The target was an F5/8 type C domain-containing protein from an animal, possibly a single domain of it, and the starting design was a 71-residue minibinder.

Target sequence: MFDVALASGGAQIALSTSSDDSHPPEHMIDGTDETFWTTTGLYPQEVIVRFQALMSINSVELSSYDVQNIALETSESDSIDSFEPLAEKEVERTDHQLQTVEVSVGERRAQCLRIIINSGYDHFVAVHRLKVNGKALHG

Starting binder sequence: GLSNLPNVEVFLFEGEKYAAVAKDGEIFNYKEGELIEIIPLVDDIAIFPPSKKVDLLIRVDEEGNVNVTLA

Folding the sequences together gives this model.
Amino acid sequence: MFDVALASGGAQIALSTSSDDSHPPEHMIDGTDETFWTTTGLYPQEVIVRFQALMSINSVELSSYDVQNIALETSESDSIDSFEPLAEKEVERTDHQLQTVEVSVGERRAQCLRIIINSGYDHFVAVHRLKVNGKALHG
Amino acid sequence: GLSNLPNVEVFLFEGEKYAAVAKDGEIFNYKEGELIEIIPLVDDIAIFPPSKKVDLLIRVDEEGNVNVTLA
């Protein structure tokens, strides 16, 4: 098991519906909690991460500020046109501390992960880290 | 940057930075700072296909804010 969402391991941001020059969505997949993606538009906002290959994923962990409602979807295709629901979470407001959102999924086959931020506790959110525990599927 | 303006939304597709600018009933789409397309708004929506397999909905609300969603 390893973090399949790391850019150093070949993960890429396939789509982000907003981006700030100083806080682009790649900051979620660079392996550090120090950098972040900041949303810049109204909700909903989404980002799609494409893994290097088809993976079996066990859990998704998100470190963020001000996320309220988040939905996760997956696709077994490297196309961003056919997603299946994975989870939806209401995240508790924190008092100036990073939120940790964890979704255990057993095993889910995925080439792409879609993260949809439906609402937040402020005009925008900051997402510091995406961590996806999984393994490559043969083939 | 441009993302602070209500009539502008900056988005990313396949590693490239785009900006959608709402002006006079149209969306001006920029790719890496270069104007690539002008799309008329129909019912406050423009459809932008950055590739053959992907359509993005660019919506302008009553306050003039631009939002991008996957179709």
């Amino acid at each position: 098991m390893f973090d399949v969402a790391l850019a150093s391991g070949g993960a890429q941001i396939a789509l982000s519906t907003s981006s700030d020059d100083s806080h682009p969505p790649e900051h979620m997949i660079d392996g550090t909690d120090e950098t972040f993606w900041t949303t810049t538009g109204l909700y909903p906002q989404e980002v799609i991460v494409r893994f290097q290959a088809l993976m079996s994923i066990n859990s998704v962990e998100l470190s963020s500020y001000d996320v309220q409602n988040i939905a996760l979807e997956t696709s077994e295709s490297d196309s961003i046109d056919s997603f299946e629901p994975l989870a939806e979470k209401e995240v508790e407001r924190t008092d100036h501390q990073l939120q940790t959102v964890e979704v255990s999924v057993g095993e889910r086959r995925a080439q792409c992960l879609r993260i949809i931020i439906n609402s937040g506790y402020d005009h925008f959110v900051a997402v510091h880290r995406l961590k996806v525990n999984g393994k490559a599927l043969h083939g | 940057g441009l993302s602070n303006l209500p009539n502008v939304e900056v988005f990313l597709f396949e590693g490239e930075k785009y900006a959608a600018v709402a002006k006079d009933g149209e969306i001006f789409n920029y790719k890496e700072g270069e104007l690539i397309e002008i799309i008329p708004l129909v019912d406050d929506i423009a459809i932008f296909p950055p590739s053959k397999k992907v359509d993005l909905l660019i919506r302008v609300d009553e306050e003039g804010n631009v939002n991008v969603t996957l179709a």

The binder's first strand lay alongside the target, with V10, L12 and the following loop residue E14 making backbone hydrogen bonds to target S19, S16 and A14. Binder E14 and K17 formed salt bridges with target R50 and D21. The sixth and seventh strands covered target L15, T17, L42 and R114, while binder F13 and V54 met target I80.

Every structure and change in binding described here was predicted, and none was measured. Each candidate was compared with the parent sequence, meaning the best design up to that point.

## Candidate 1: D61E and L70H

Under D61E and L70H, predicted affinity fell sharply. Binder D61, on the sixth strand, had only grazed target L42, while L70, on the seventh, had rested against target L15 and R114. The variant could not be placed reliably. A polar histidine may have suited L15 less than leucine did, but the two mutations could not be judged separately, and neither was kept.

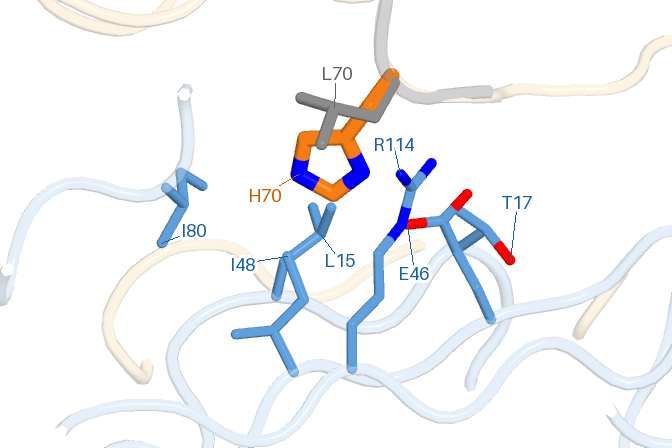
L70H, overlaid on the parent's pose near target L15, I48 and R114, with the old side chain gray, the new one orange and target residues blue. These views use one predicted model apiece and draw its polar contacts as dashes; the discussion ignores those that don't recur across predictions.

## Candidate 2: V68Y

According to the prediction, V68Y made the binder much worse at holding the target. The valine, on the seventh strand, had sat against target T17, and with tyrosine no dependable binding arrangement emerged. The ring was probably too bulky for that space, and valine stayed.

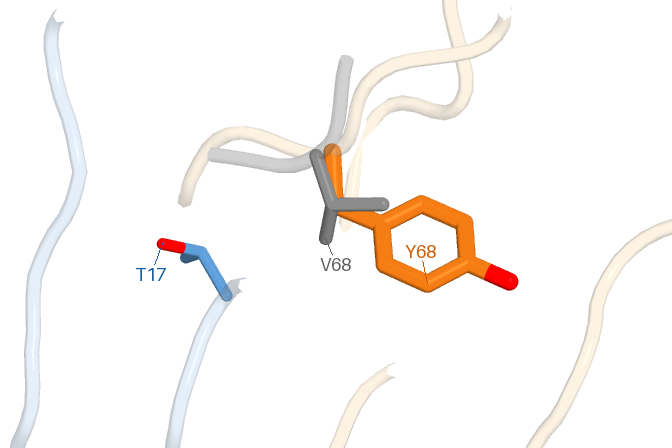
V68Y beside target T17.

## Candidate 3: F13Y

For the F13Y variant, the modelled interface bound far worse. Binder F13, on the first strand, had leaned on target I80, and the variant's position was uncertain. Tyrosine adds only a hydroxyl, which may have been crowded or left without a hydrogen-bond partner on this nonpolar surface. The mutation was dropped.

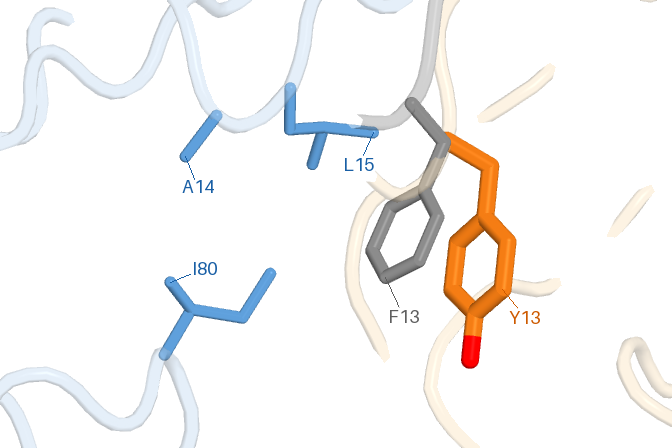
F13Y, overlaid on the parent's pose near target A14, L15 and I80.

## Candidate 4: F11S

Under F11S, computed affinity dropped steeply. The binder's first-strand phenylalanine had covered target T17, and the serine variant found no trustworthy placement. A small polar side chain presumably left that surface exposed and gave the strand less support, so F11 remained.

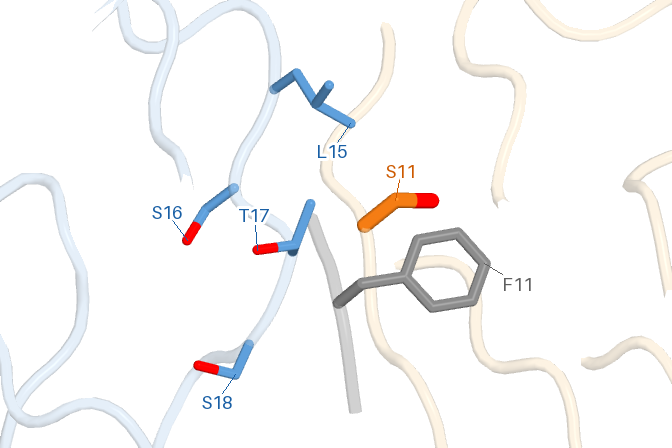
F11S, overlaid on the parent's pose near target S16, T17 and S18.

## Candidate 5: L12K

According to the prediction, L12K made the binder much better at holding the target. The first-strand leucine had made a backbone hydrogen bond with target S16 and touched P25. Lysine preserved both, reached target S19 and added a salt bridge to target E26.

Lysine has a hydrocarbon stem and a charged tip, so it could plausibly do the leucine's nonpolar job while also pairing with a nearby acid. This candidate became the parent sequence.

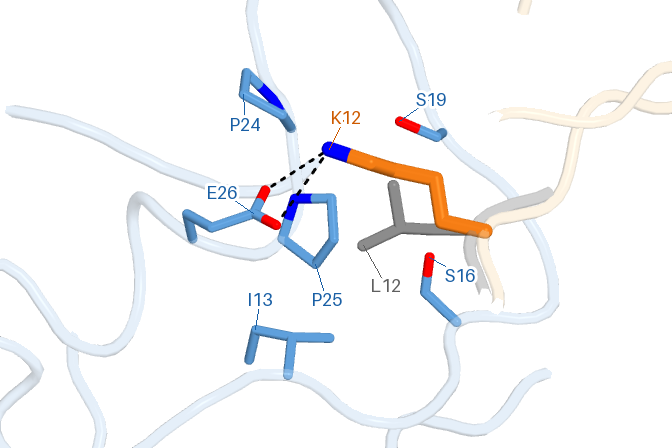
L12K among target S16, S19, P25 and E26.

## Candidate 6: E14A

For the E14A variant, predicted binding was far weaker. The binder's loop glutamate had touched target A14 and formed a salt bridge with R50, whereas alanine retained only the backbone hydrogen bond to target A14. The binder also shifted, separating its N65 from target L42 and its N67 from the backbone of target P44. The salt bridge therefore seemed to help position the whole binder, and E14 was retained.

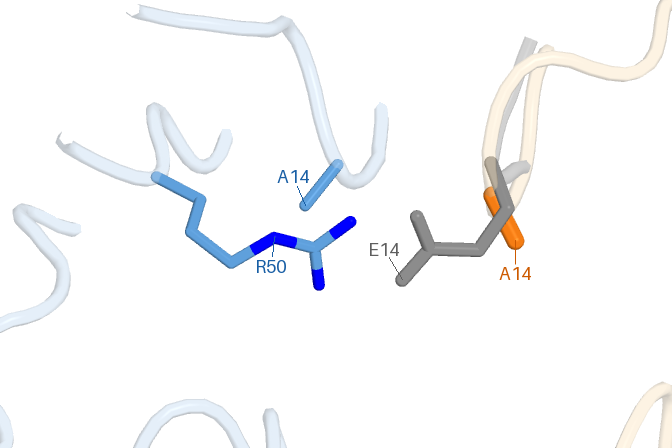
Binder E14A near target A14 and R50.

## Candidate 7: F11Y

Under F11Y, affinity was predicted to fall a long way. Phenylalanine had lain against target T17, and the tyrosine variant could not be placed with confidence. Together with F11S, this suggested that the site wanted a large, wholly nonpolar side chain, since even the same ring with a hydroxyl fared poorly. The parent sequence stood.

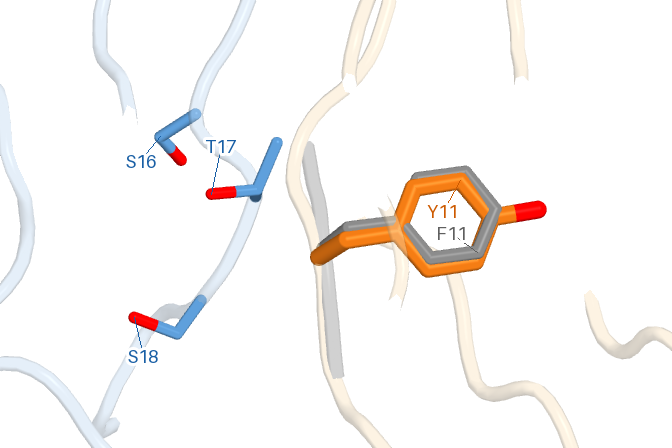
F11Y, overlaid on the parent's pose beside target S16, T17 and S18.

## Candidate 8: E9G

According to the prediction, E9G made the binder better at holding the target. The first-strand glutamate had touched target S18 and hydrogen-bonded to T40 and the backbone of G41. Glycine made no lasting contact, although binder S3 now met target D20 and binder N67 gained a hydrogen bond to target Q45.

Hydrogen bonds do not guarantee a net gain. Partly burying a charge costs energy, and glutamate may have paid more than it recovered among these uncharged partners. E9G joined L12K in the parent sequence.

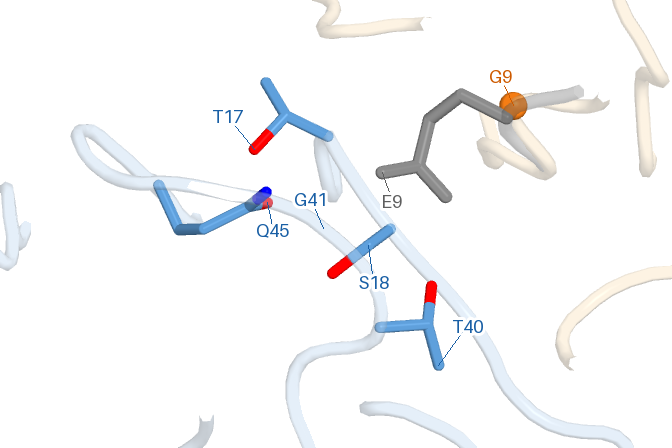
E9G near target S18, T40, G41 and Q45.

## Candidate 9: L56E and N67S

For the variant with L56E and N67S, the computed interface bound much worse. Binder L56, on the sixth strand, had contacted target L15, and N67, on the seventh, had hydrogen-bonded to target Q45 and the backbones of L42 and P44. No reliable complex was obtained. A charge against L15 or a serine too short to reach those partners could each have been responsible, and both mutations were discarded.

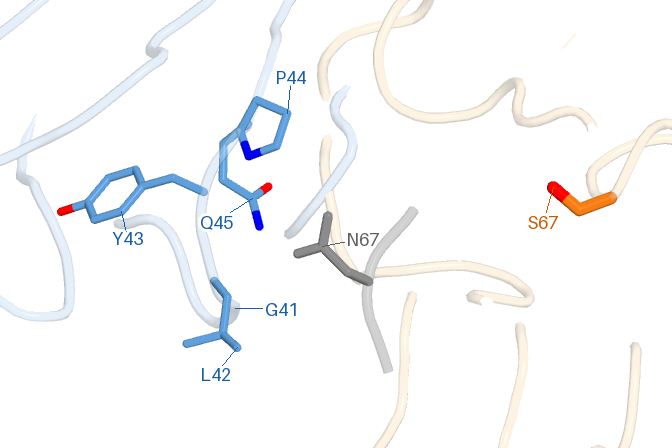
N67S, overlaid on the parent's pose near target L42, P44 and Q45.

## Candidate 10: V10P

Under V10P, predicted affinity went down substantially. Like valine, proline touched target S19 and made a backbone hydrogen bond with it, but binder S3 lost contact with target D20 and T40. The local contacts did not explain the drop, though proline beside the flexible G9 may have altered the path of the binder's N-terminus. Valine was kept.

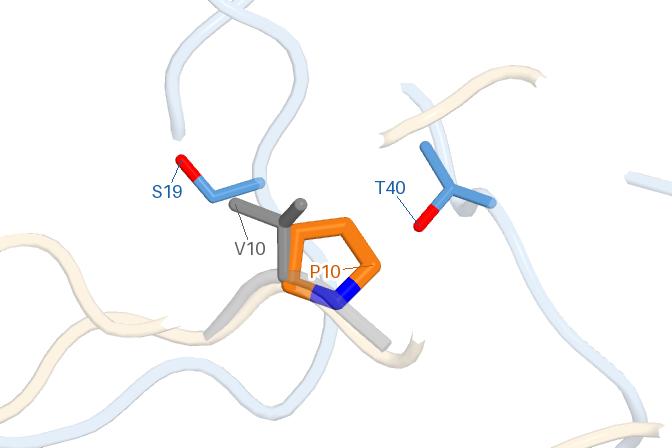
V10P near target S19 and T40.

## Candidate 11: K17N

According to the prediction, K17N made the binder worse at holding the target. The lysine, on the binder's second strand, had formed a salt bridge with target D21, while the shorter, neutral asparagine made no persistent contact. Binder K12 also drew away from target S19 and P25. The charge pair had probably steadied this edge of the interface, and K17 stayed.

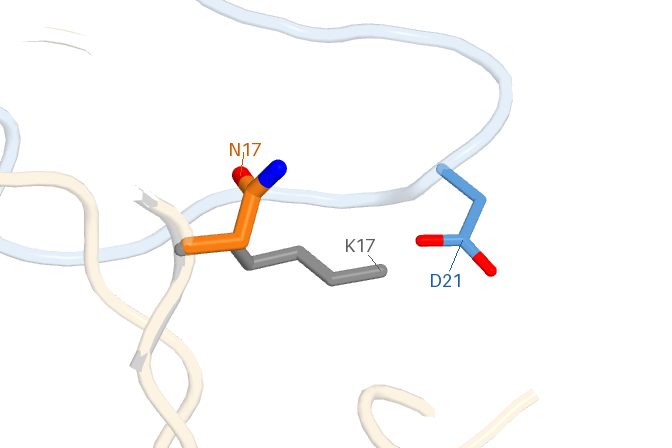
K17N near target D21.

## Candidate 12: D61K

For the D61K variant, the interface was predicted to bind about as before. Where aspartate had brushed target L42, lysine lay against it and hydrogen-bonded to the backbone of target Y43. Binder E62 and L70 gained contact with target L42 and F83, respectively, but binder S3, F13 and N67 lost their links to target D20, L15 and Q45. Gains and losses apparently cancelled, and the parent sequence was unchanged.

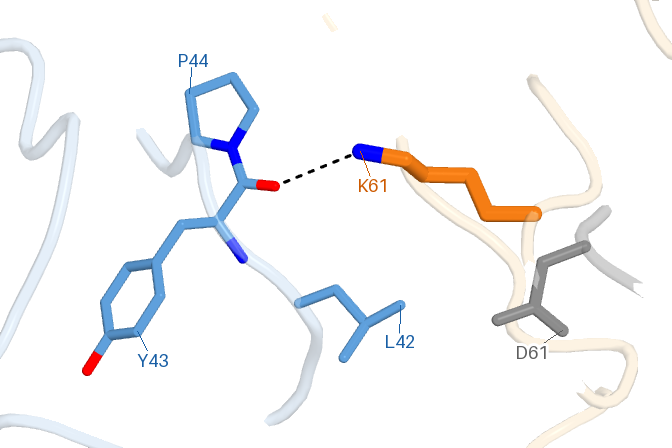
D61K beside target L42, Y43 and P44.

## Candidate 13: V68H

Under V68H, modelled affinity declined sharply. Histidine still touched target T17, as valine had, but binder S3 came away from target D20 and binder V10 lost its side-chain contact with target S19. As with tyrosine, a ring with polar atoms seemed a poor fit here, perhaps nudging the neighbouring strand aside. The mutation was not kept.

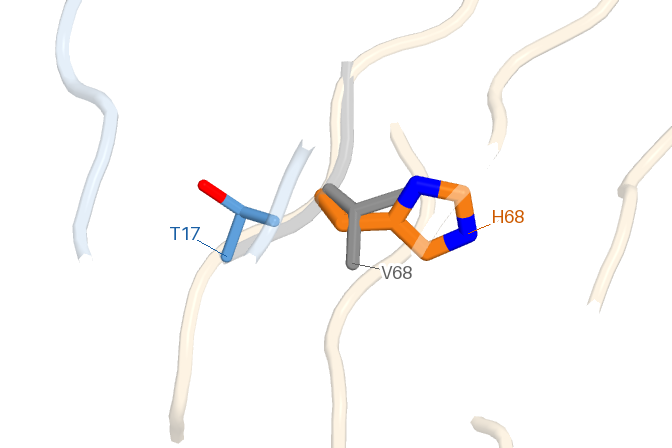
V68H against target T17.

## Candidate 14: G9Q and V68I

According to the prediction, G9Q and V68I together made the binder better at holding the target. Unlike glycine, glutamine touched target S18 and hydrogen-bonded to T40 and the backbone of T17. Isoleucine kept valine's contact with target T17. Meanwhile, binder S3, F13 and N67 lost contacts with target D20, L15 and Q45, respectively.

Glutamine offered the original glutamate's reach without its charge, and isoleucine added a little nonpolar bulk. Either or both could have helped, and both entered the parent sequence.

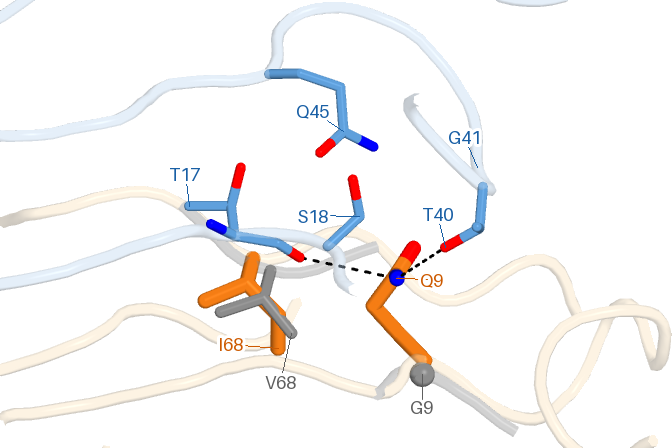
G9Q and V68I near target T17, S18 and T40.

## Candidate 15: V10P

For the V10P variant of this new parent, predicted binding was essentially unchanged. Proline again preserved valine's contact and backbone bond with target S19, while binder Q9 lost contact with target S18 and F13 with target I80. The contrast with candidate 10 suggested that proline's cost depended on the surrounding sequence, possibly on its neighbour at position 9. It was not adopted.

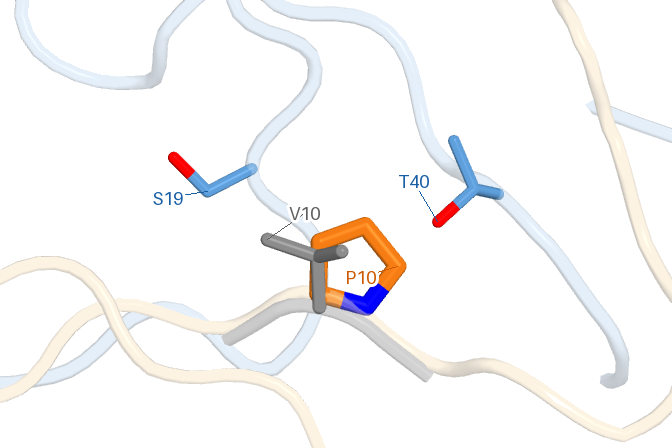
V10P beside target S19 and T40.

## Candidate 16: G33D

Under G33D, computed affinity held steady. Neither glycine nor aspartate at this binder loop position made sustained contact with the target, which probably explained why the added charge mattered little. The parent sequence kept glycine.

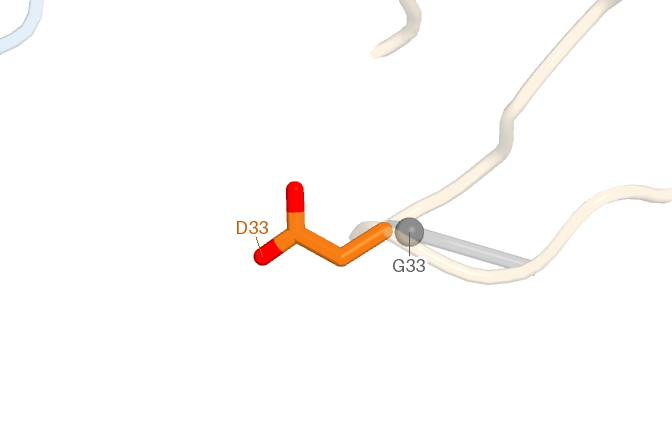
G33D, with no target residue close enough to be drawn.

## Candidate 17: I68T

According to the prediction, I68T made the binder far worse at holding the target. Isoleucine had sat firmly against target T17, which threonine scarcely reached, although binder F13 regained contact with target L15. Threonine is branched like valine and isoleucine but carries a hydroxyl, so this site appeared to need nonpolar character as well as a compact shape. Isoleucine stayed.

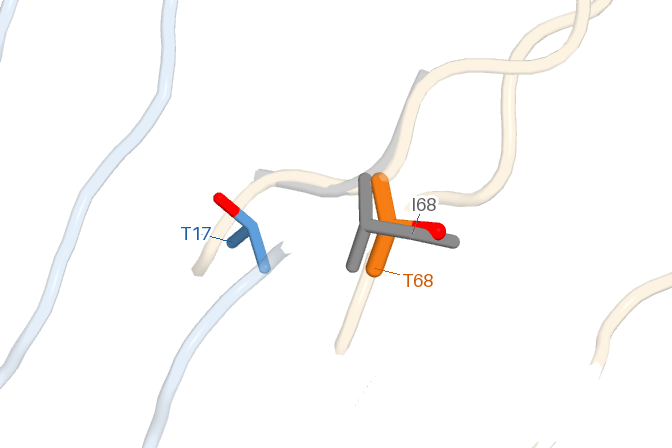
I68T beside target T17.

## Candidate 18: V10P and I45E

For the variant with V10P and I45E, the modelled interface bound worse. Proline maintained valine's interactions with target S19, and binder Q9 exchanged its close contact with target S18 for a hydrogen bond. Position 45, on the binder's fifth strand, made no lasting target contact with either side chain.

Because V10P alone had been neutral in this parent, the loss pointed to I45E or the combination. The contacts did not explain it, though glutamate may have disturbed the binder's own fold. Neither mutation was kept.

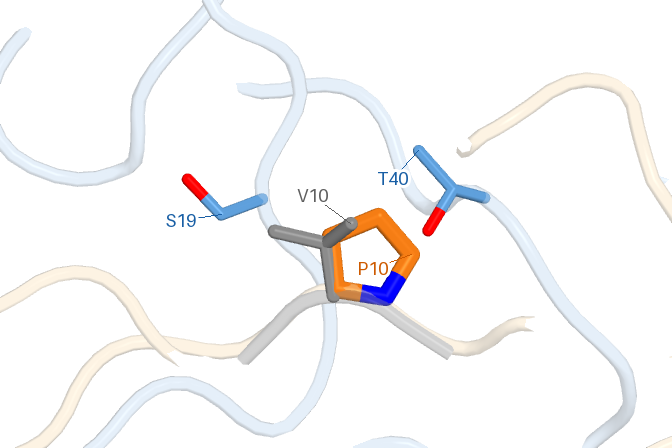
V10P in the double variant, near target S19 and T40.

## The final design

The best design was candidate 14, which differed from the start by E9Q, L12K and V68I. It was predicted to bind far better than the starting design, with a confidently modelled interface.

Final binder sequence: GLSNLPNVQVFKFEGEKYAAVAKDGEIFNYKEGELIEIIPLVDDIAIFPPSKKVDLLIRVDEEGNVNITLA

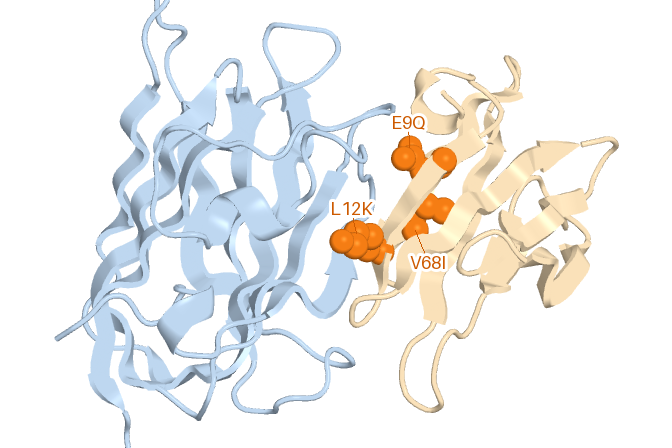
The whole final complex, with the target pale blue, the binder pale orange and the side chains that differ from the start as orange spheres.

## What this target wants

The predictions favor a binder strand paired with the target backbone at A14, S16 and S19, supported by complementary charges: binder K12 for target E26, K17 for target D21 and E14 for target R50. At binder position 9, they favor an uncharged residue over glutamate, with glutamine able to hydrogen-bond to target T17 and T40.

They also favor nonpolar cover for target T17 and I80, supplied by phenylalanine at binder positions 11 and 13 and isoleucine or valine at 68. Binder L56 and L70 against target L15, and N67 against the target's L42 to P44 loop, look worth preserving, although they were changed only in double mutants.

The changes to avoid, by these predictions, are hydroxyls at binder positions 11, 13 or 68, rings at 68, and loss of the charges at 14 or 17. Proline at 10 brought no predicted benefit and sometimes a large cost, while the single mutations tried at 33 and 61 made little difference.